The binder covered a mostly helical surface of a MerR family transcriptional regulator from a Bacillota bacterium, where nonpolar side chains lay beside a short loop and a few acidic groups.

Target sequence: MMKTQAEPASFLNEEDGMTLQEVCENFHLDEPLMIELVRRGVFSAENFSDGDVCHAALACFLHESGLSAECIAAYFQTQDGGKSKRILLRRLRSEALERAHAEQRRVDKLDCLLRKLEDAQP

Starting design, an 82-residue minibinder: MDDEKRKKLKKLLRLLIIILKHFKDEEEKDEGIEVVIYFIHKLFKDDPEIIEPLQEIIDKGPDPKEIIKSLMDLFEKLIKKN

The predicted pose of the binder on its target:
């Protein structure tokens, strides 16, 4: 109802926050992920503060790094921000390392196949 | 000047500032920097004018304050197009 001091609208765009759609459009965030995190209670669909934008950006990074929306929600809803979050990040790093090793093994297999093709050709 | 690229750079600079304000200590700033680097790659992955200087900034060393300053300088120069 209250149109909050229209004169300082530029400040309101930064402090009163953005809708979920505005944040995703302006910062190229993963909208399906943001919708799911709103559904899980991590964010409100309205009034993203600067802090909410920061956490949304981190969530997109974590999701691209392999965390599910469920794990990301747990990360943000952890009451002990230090120890529990470090444990989660170490697990994520370990899983990423295992994926990197699997990709290296795939490269090695392809190299082996290429050598067999070269040996079978003139 | 490419207005779409300039708009993306301005939005990314604003995101960088927001992230840096909300990561409170030196260790958390490393996390914020990684998030910003992720978005730079996402938005400009095929743009060597942005990616090559970014890699040089990352390669200079691990000091978060120097990385942040260099990223801000890079974006301001690119927006200015001098």
């Amino acid at each position: 109802m209250m149109k909050t001091q229209a004169e300082p609208a530029s400040f309101l765009n930064e402090e009163d926050g953005m809708t979920l759609q505005e944040v995703c459009e302006n910062f190229h965030l993963d909208e399906p992920l943001m919708i799911e995190l709103v559904r899980r209670g991590v964010f409100s669909a309205e009034n993203f503060s600067d802090g909410d934008v920061c956490h949304a950006a981190l969530a997109c990074f974590l999701h691209e790094s392999g965390l599910s929306a469920e794990c990301i929600a747990a990360y943000f809803q952890t009451q002990d921000g230090g120890k529990s979050k470090r444990i989660l990040l170490r697990r994520l790093r370990s899983e990423a390392l295992e994926r990197a090793h699997a990709e290296q093994r795939r490269v090695d297999k392809l190299d082996c196949l290429l050598r067999k093709l070269e040996d079978a050709q003139p | 000047m490419d207005d779409e690229k300039r708009k993306k750079l301005k939005k990314l600079l604003r995101l960088l500032i927001i992230i840096l304000k909300h990561f409170k200590d030196e260790e958390e700033k490393d996390e914020g920097i990684e998030v910003v680097i992720y978005f730079i790659h996402k938005l400009f992955k095929d743009d060597p004018e942005i990616i090559e200087p970014l890699q040089e900034i990352i390669d200079k060393g691990p000091d978060p304050k120097e990385i942040i300053k260099s990223l801000m300088d890079l974006f301001e120069k690119l927006i200015k197009k001098n």

The binder's first helix lay against target N26, F27, D50, G51 and C54. Its second helix covered target A57, L58, C60, F61 and E64 and reached the loop residues H28 and L29. Every structure and binding change described here was predicted by computation, and none was observed in an experiment.

Each variant was built on the working design, the best one so far, and compared with it. Replacements always refer to binder positions.

R14N, in the first helix, was expected to leave binding about the same. The arginine had only grazed target F27 and D50, and the shorter asparagine made no lasting contact, so there was apparently little to lose. The starting sequence remained the working design.

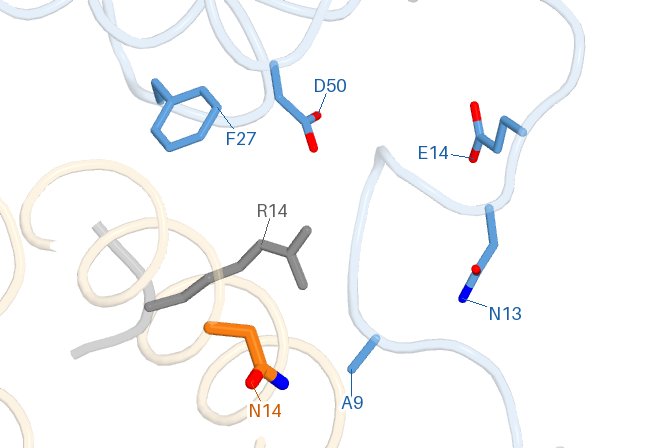
R14N near target F27 and D50, with the old side chain in gray, the new one in orange and target residues in blue. The close-ups each come from a single predicted structure, whose polar contacts are dashed; the text goes by what most predictions agree on, which may be fewer bonds.

H22E also made no appreciable difference to predicted binding and was not kept. The histidine had rested on target G51 and C54. Glutamate held both contacts and added target D50, while binder L15 reached target A57. The extra packing may have been offset by placing one negative charge beside another at D50.

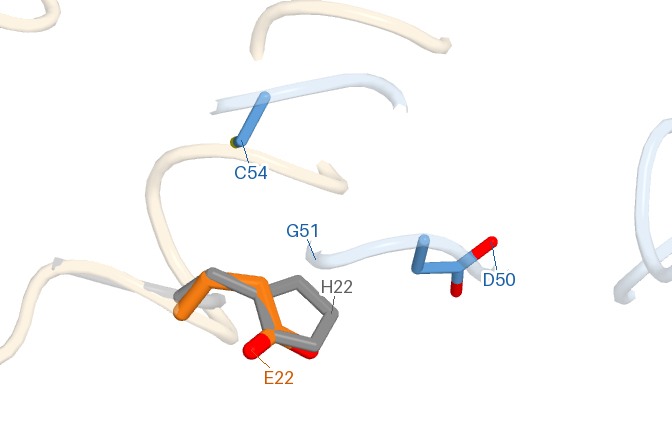
H22E with target D50, G51 and C54.

The pair I19F/V35T was expected neither to help nor to hurt, and was set aside. Phenylalanine 19 met target C54 just as isoleucine had. In the second helix, threonine 35 retained target A57 and F61 but lost L58. Binder L15 moved from target F27 to A57, binder K11 picked up target F27, and binder H22 left C54, so contacts were mostly traded.

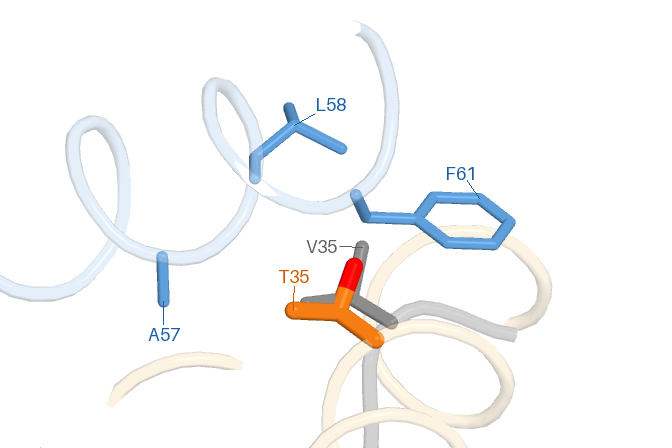
V35T with target A57, L58 and F61.

K11A was expected to help greatly, and it became the working design. The lysine in the first helix had leaned on target N26, whereas alanine only brushed target N26 and F27. The new contacts were farther along the helix: binder R14 and I18 settled on target F27, and binder L15 reached target A57. Removing a long, charged side chain probably let the helix seat better, and alanine also favors helical structure.

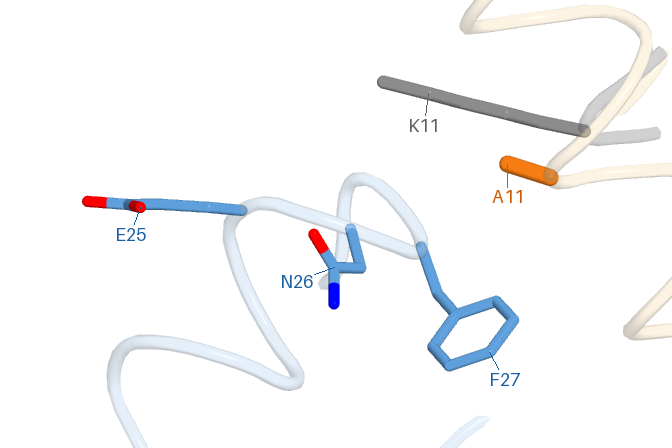
K11A beside target E25, N26 and F27.

With L15F/F39Y, the replacements were expected to hurt badly, and both were dropped. Binder L15 had lain against target F27 and A57, and binder F39 against target L29, A57 and C60. The variant could not be placed on the target with confidence, so its contacts were unknown. A bulkier ring at 15 or a hydroxyl at 39 could have disturbed this largely nonpolar patch, but the two effects could not be separated.

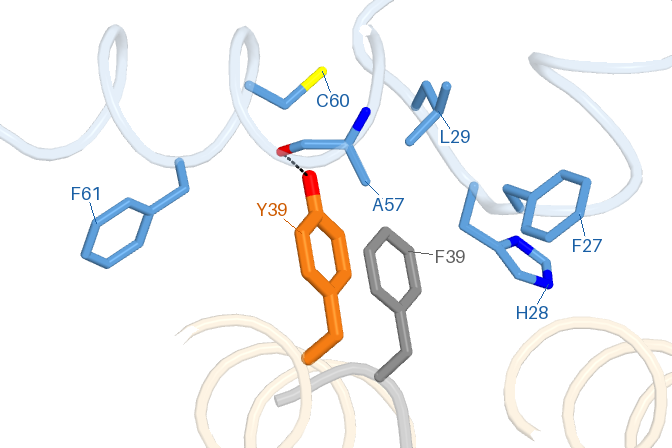
F39Y with target L29, A57, C60 and neighboring residues.

K8Q/F39M was likewise expected to hurt severely and was discarded. Binder K8, early in the first helix, had touched target H28, and again no reliable bound arrangement emerged. Methionine is nonpolar but lacks the flat, rigid face of phenylalanine. Both variants that altered F39 had lost a clear fit, which suggested that it mattered, although each carried another replacement.

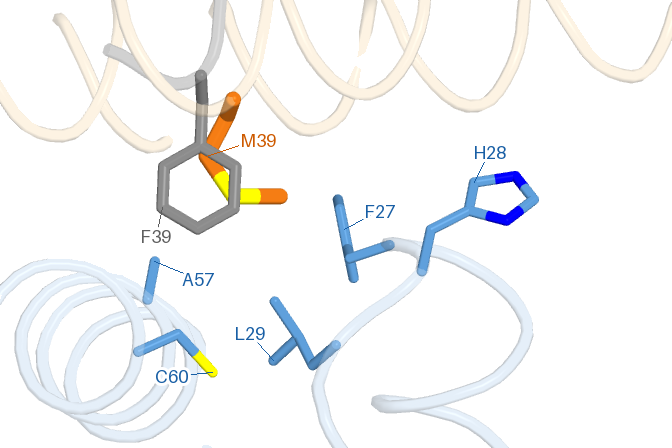
F39M with target F27, H28, L29, A57 and C60.

E27F/E31L, near the start of the second helix, was expected to help, and both replacements joined the working design. Neither glutamate had held a steady contact. The new binder F27 lay against target K85, L88 and L89, binder L31 met target L58, and the binder's loop residue D25 formed a salt bridge with target K85. Nonpolar side chains plausibly suited these leucines and the hydrocarbon stem of the lysine better than acids did, extending the interface. The credit belonged to the pair.

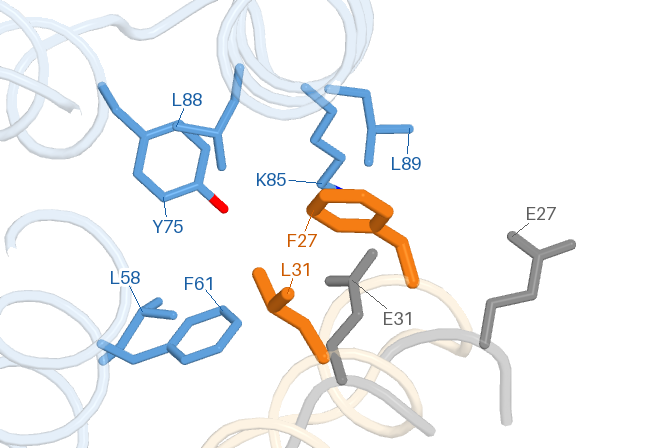
E27F/E31L with target L58, K85, L88, L89 and nearby residues.

For H22I/E28Q, the expectation was that it would hurt considerably, and it was not adopted. Isoleucine 22 kept target C54 but lost G51, and glutamine 28 gave up the glutamate's faint touch on target Y75. The whole binder shifted: its L15 moved from target A57 to V53, and its D25 and F27 both let go of target K85. The cost may have come from that displacement, whichever replacement caused it.

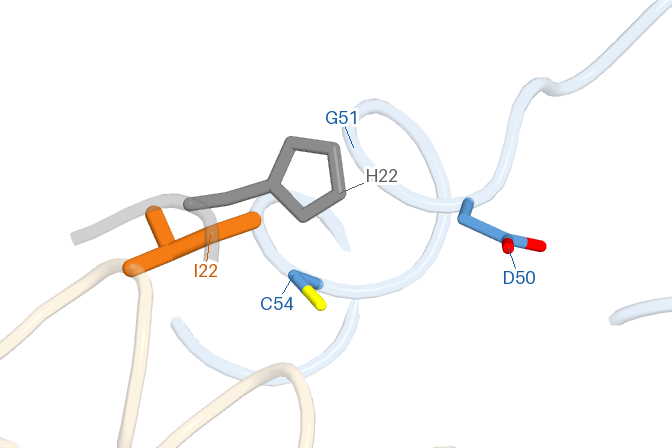
H22I with target D50, G51 and C54.

A11V/L31P was expected to hurt a great deal, leaving the working design unchanged. Valine 11 pressed on target F27 and H28 more than alanine had, while proline 31 nearly lost target L58. Binder R14 reached target F11, but binder K8, L15 and H22 lost target H28, A57 and G51, respectively. Proline lacks the backbone amide hydrogen that a helix uses, and branched valine may have crowded the first helix, so either could have been responsible.

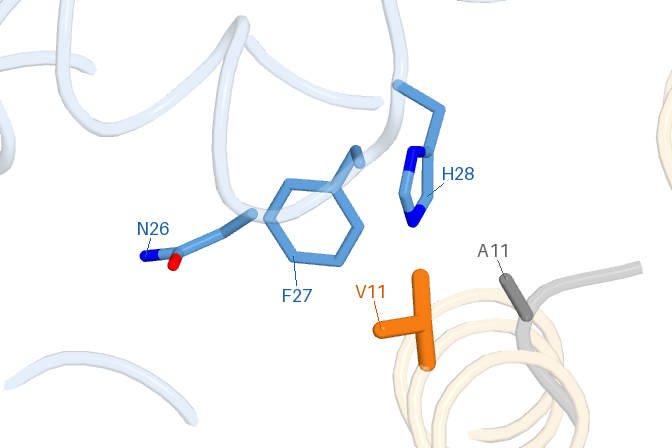
A11V beside target N26, F27 and H28.

The combination F23T/V35T was expected to help and was carried forward. Binder F23, in the loop between the helices, had covered target C54, H55 and L58, whereas threonine only skimmed C54. Threonine 35, similar in shape to valine, kept target A57, L58 and F61, and binder I18 gained target V53. Shedding the loop's ring may have let the helices settle, but the contacts did not clearly explain the gain. V35T had appeared earlier in a neutral pair on a different background, which did not establish its share here.

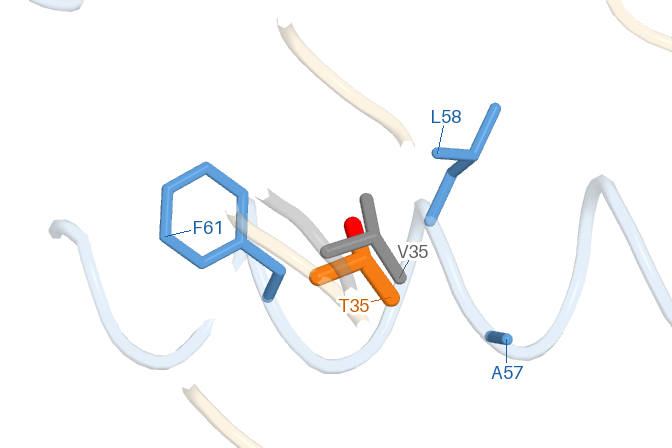
V35T with target A57, L58 and F61.

K8Y/H22Q was expected to hurt markedly and was rejected. Tyrosine 8 still lay on target H28, but glutamine 22 had only a weak hold on target D50 and G51, where histidine had fitted against both and C54. Although binder A11 gained target F27, binder R14 and I18 lost it, and I18 also left target V53. The middle of the first helix seemed to have loosened.

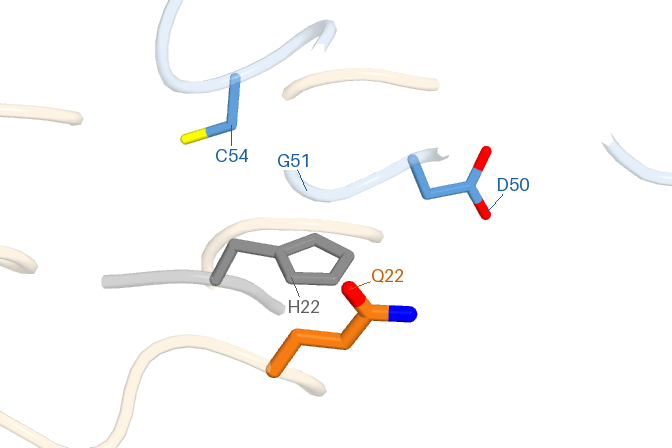
H22Q with target D50, G51 and C54.

I18L/H22Q left expected binding essentially level, and the working design stood. Leucine 18 retained target D50 and V53 but not the isoleucine's contacts with target F27 and C54. This time glutamine 22 preserved the histidine's contacts with target D50, G51 and C54. Glutamine could therefore be tolerated, which pointed toward K8Y as the likelier problem in the previous variant.

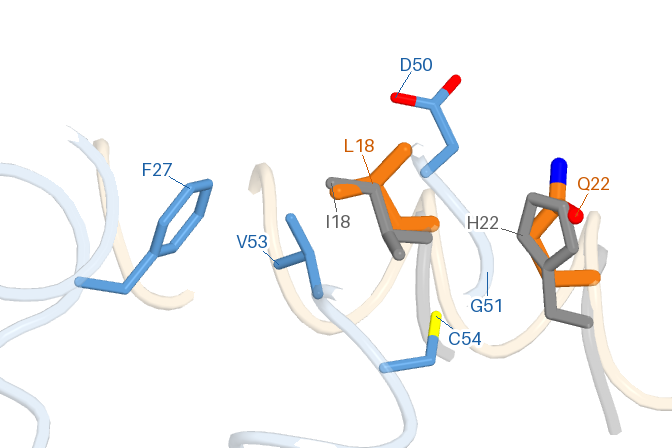
I18L/H22Q with target F27, D50, G51, V53 and C54.

T23F/L31E, which restored two starting residues, was expected to hurt heavily and was not retained. Phenylalanine 23 found no stable partner, where threonine had skimmed target C54. Leucine 31 had by then been lightly touching target L58, F61, L62 and L88; glutamate lay against target L58 and Y75 and hydrogen-bonded to Y75. Binder D25 and F27 lost target K85, and binder I18 lost target C54. A charge in such nonpolar surroundings may have cost more than the hydrogen bond returned, though the ring at 23 could also have contributed.

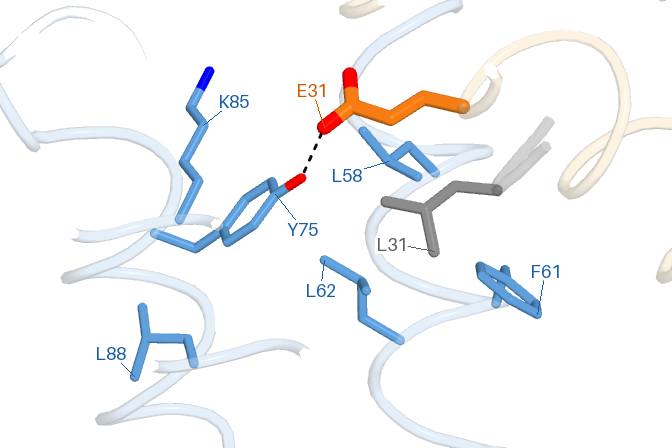
L31E with target L58, F61, L62, Y75, K85 and L88.

Together, K8I/L15I were expected to hurt substantially, and neither was kept. Isoleucine 8 stayed on target H28, while isoleucine 15 held target F27 but no longer reached A57. Binder R14 and I18 again came off target F27, and I18 off V53, despite new contact between binder A11 and target F27 and a hydrogen bond from binder Y38 to target E64. Isoleucine branches close to the backbone, so two of them may have changed how the first helix sat.

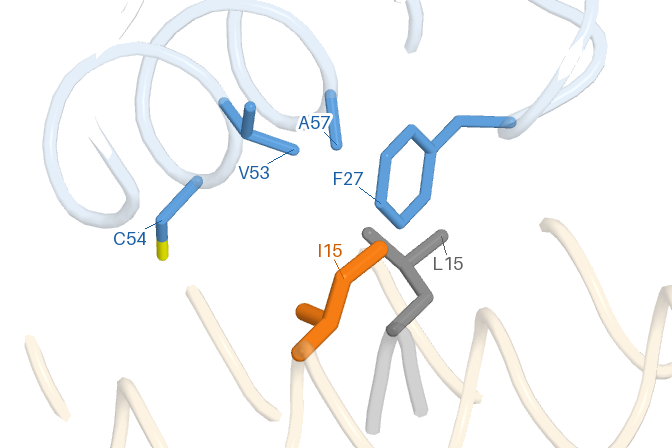
L15I with target F27, V53, C54 and A57.

K42R, late in the second helix, was expected to have little effect and was passed over. The lysine had donated a hydrogen bond to the backbone of target H28, whereas arginine made only glancing contact with that residue. The particular bond appeared dispensable, at least with a positive charge still present.

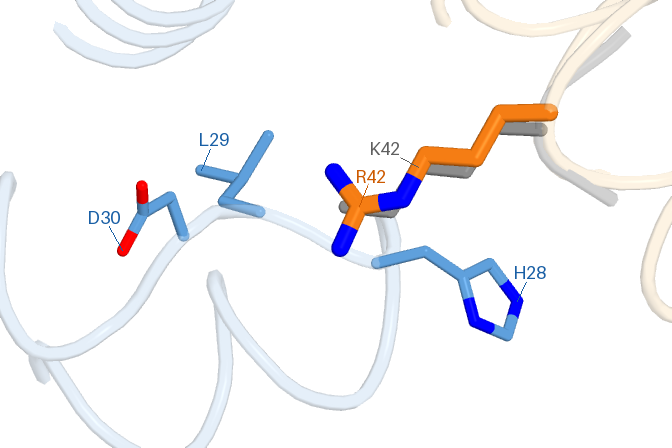
K42R beside target H28, L29 and D30.

On its own, K8Y was expected to hurt strongly, so the lysine stayed. Both side chains lay against target H28 and no other contact changed, so the contacts offered no explanation. The lysine's charge or flexibility may have mattered. This variant did show that K8Y was enough for a large predicted loss without H22Q.

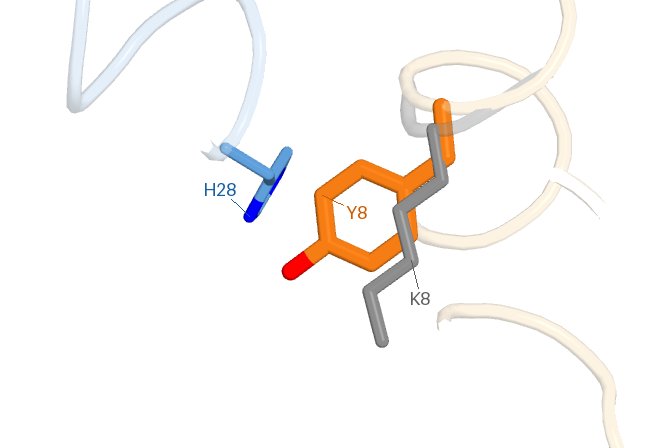
K8Y with target H28.

E34K/L43I, both in the second helix, was expected to hurt sharply and was left out. Lysine 34 still met target F61, and isoleucine 43 still met target H28. The losses were elsewhere: binder I18 left target F27 and V53, and binder F27 left target L88. The charge reversal or the altered branching may have moved the binder enough to weaken distant packing.

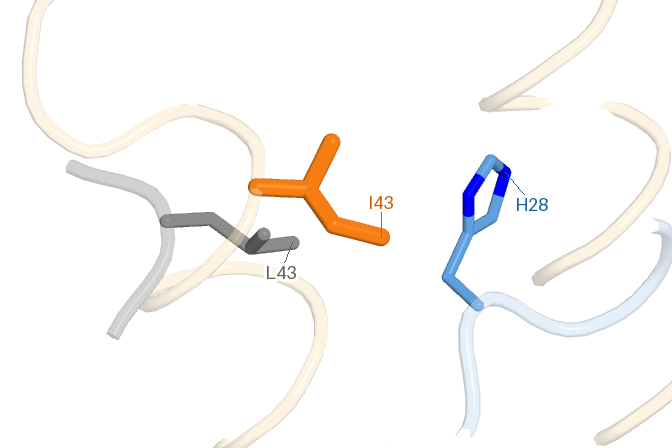
L43I with target H28.

The best design overall carried K11A/F23T/E27F/E31L/V35T. It had a confidently modelled interface, which included a salt bridge from binder R14 to target D50, and it was expected to bind far better than the start.

Final sequence: MDDEKRKKLKALLRLLIIILKHTKDEFEKDLGIETVIYFIHKLFKDDPEIIEPLQEIIDKGPDPKEIIKSLMDLFEKLIKKN

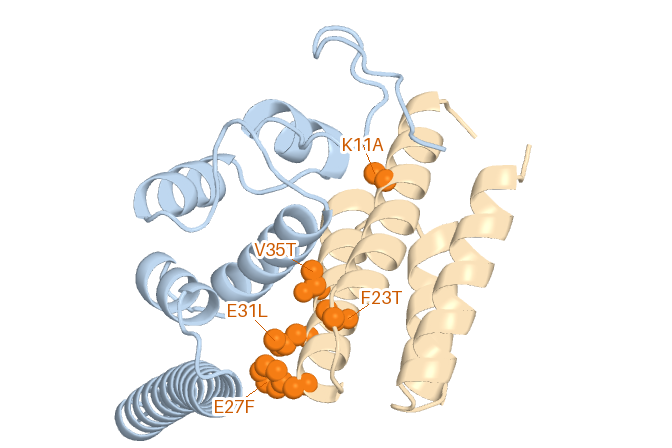
The final complex, with the target in pale blue, the binder in pale orange and side chains that differ from the start as orange spheres.

For this target, the predictions favored a nonpolar core supplied by both binder helices. In the first, L15, I18 and I19 covered target F27, V53, C54 and A57, with a small alanine at 11 and lysine at 8 beside target H28. Position 22, over target D50, G51 and C54, accepted histidine, glutamate or glutamine. In the second helix, T35 and the aromatic Y38 and F39 covered target L29, A57, L58, C60 and F61. Phenylalanine at 27 with leucine at 31 extended the interface toward target K85, L88 and L89, alongside the salt bridge from binder D25, and threonine at 23 was favored in combination with T35.

The clearest predicted liabilities on the binder were lysine at 11 and tyrosine at 8. Evidence from paired replacements also argued against changing L15 or F39, placing proline or glutamate at 31, using isoleucine at 22, and combining E34K with L43I. Several large predicted losses left the replaced residues touching the target while packing slipped elsewhere, so the predictions favored side chains that let both helices stay seated.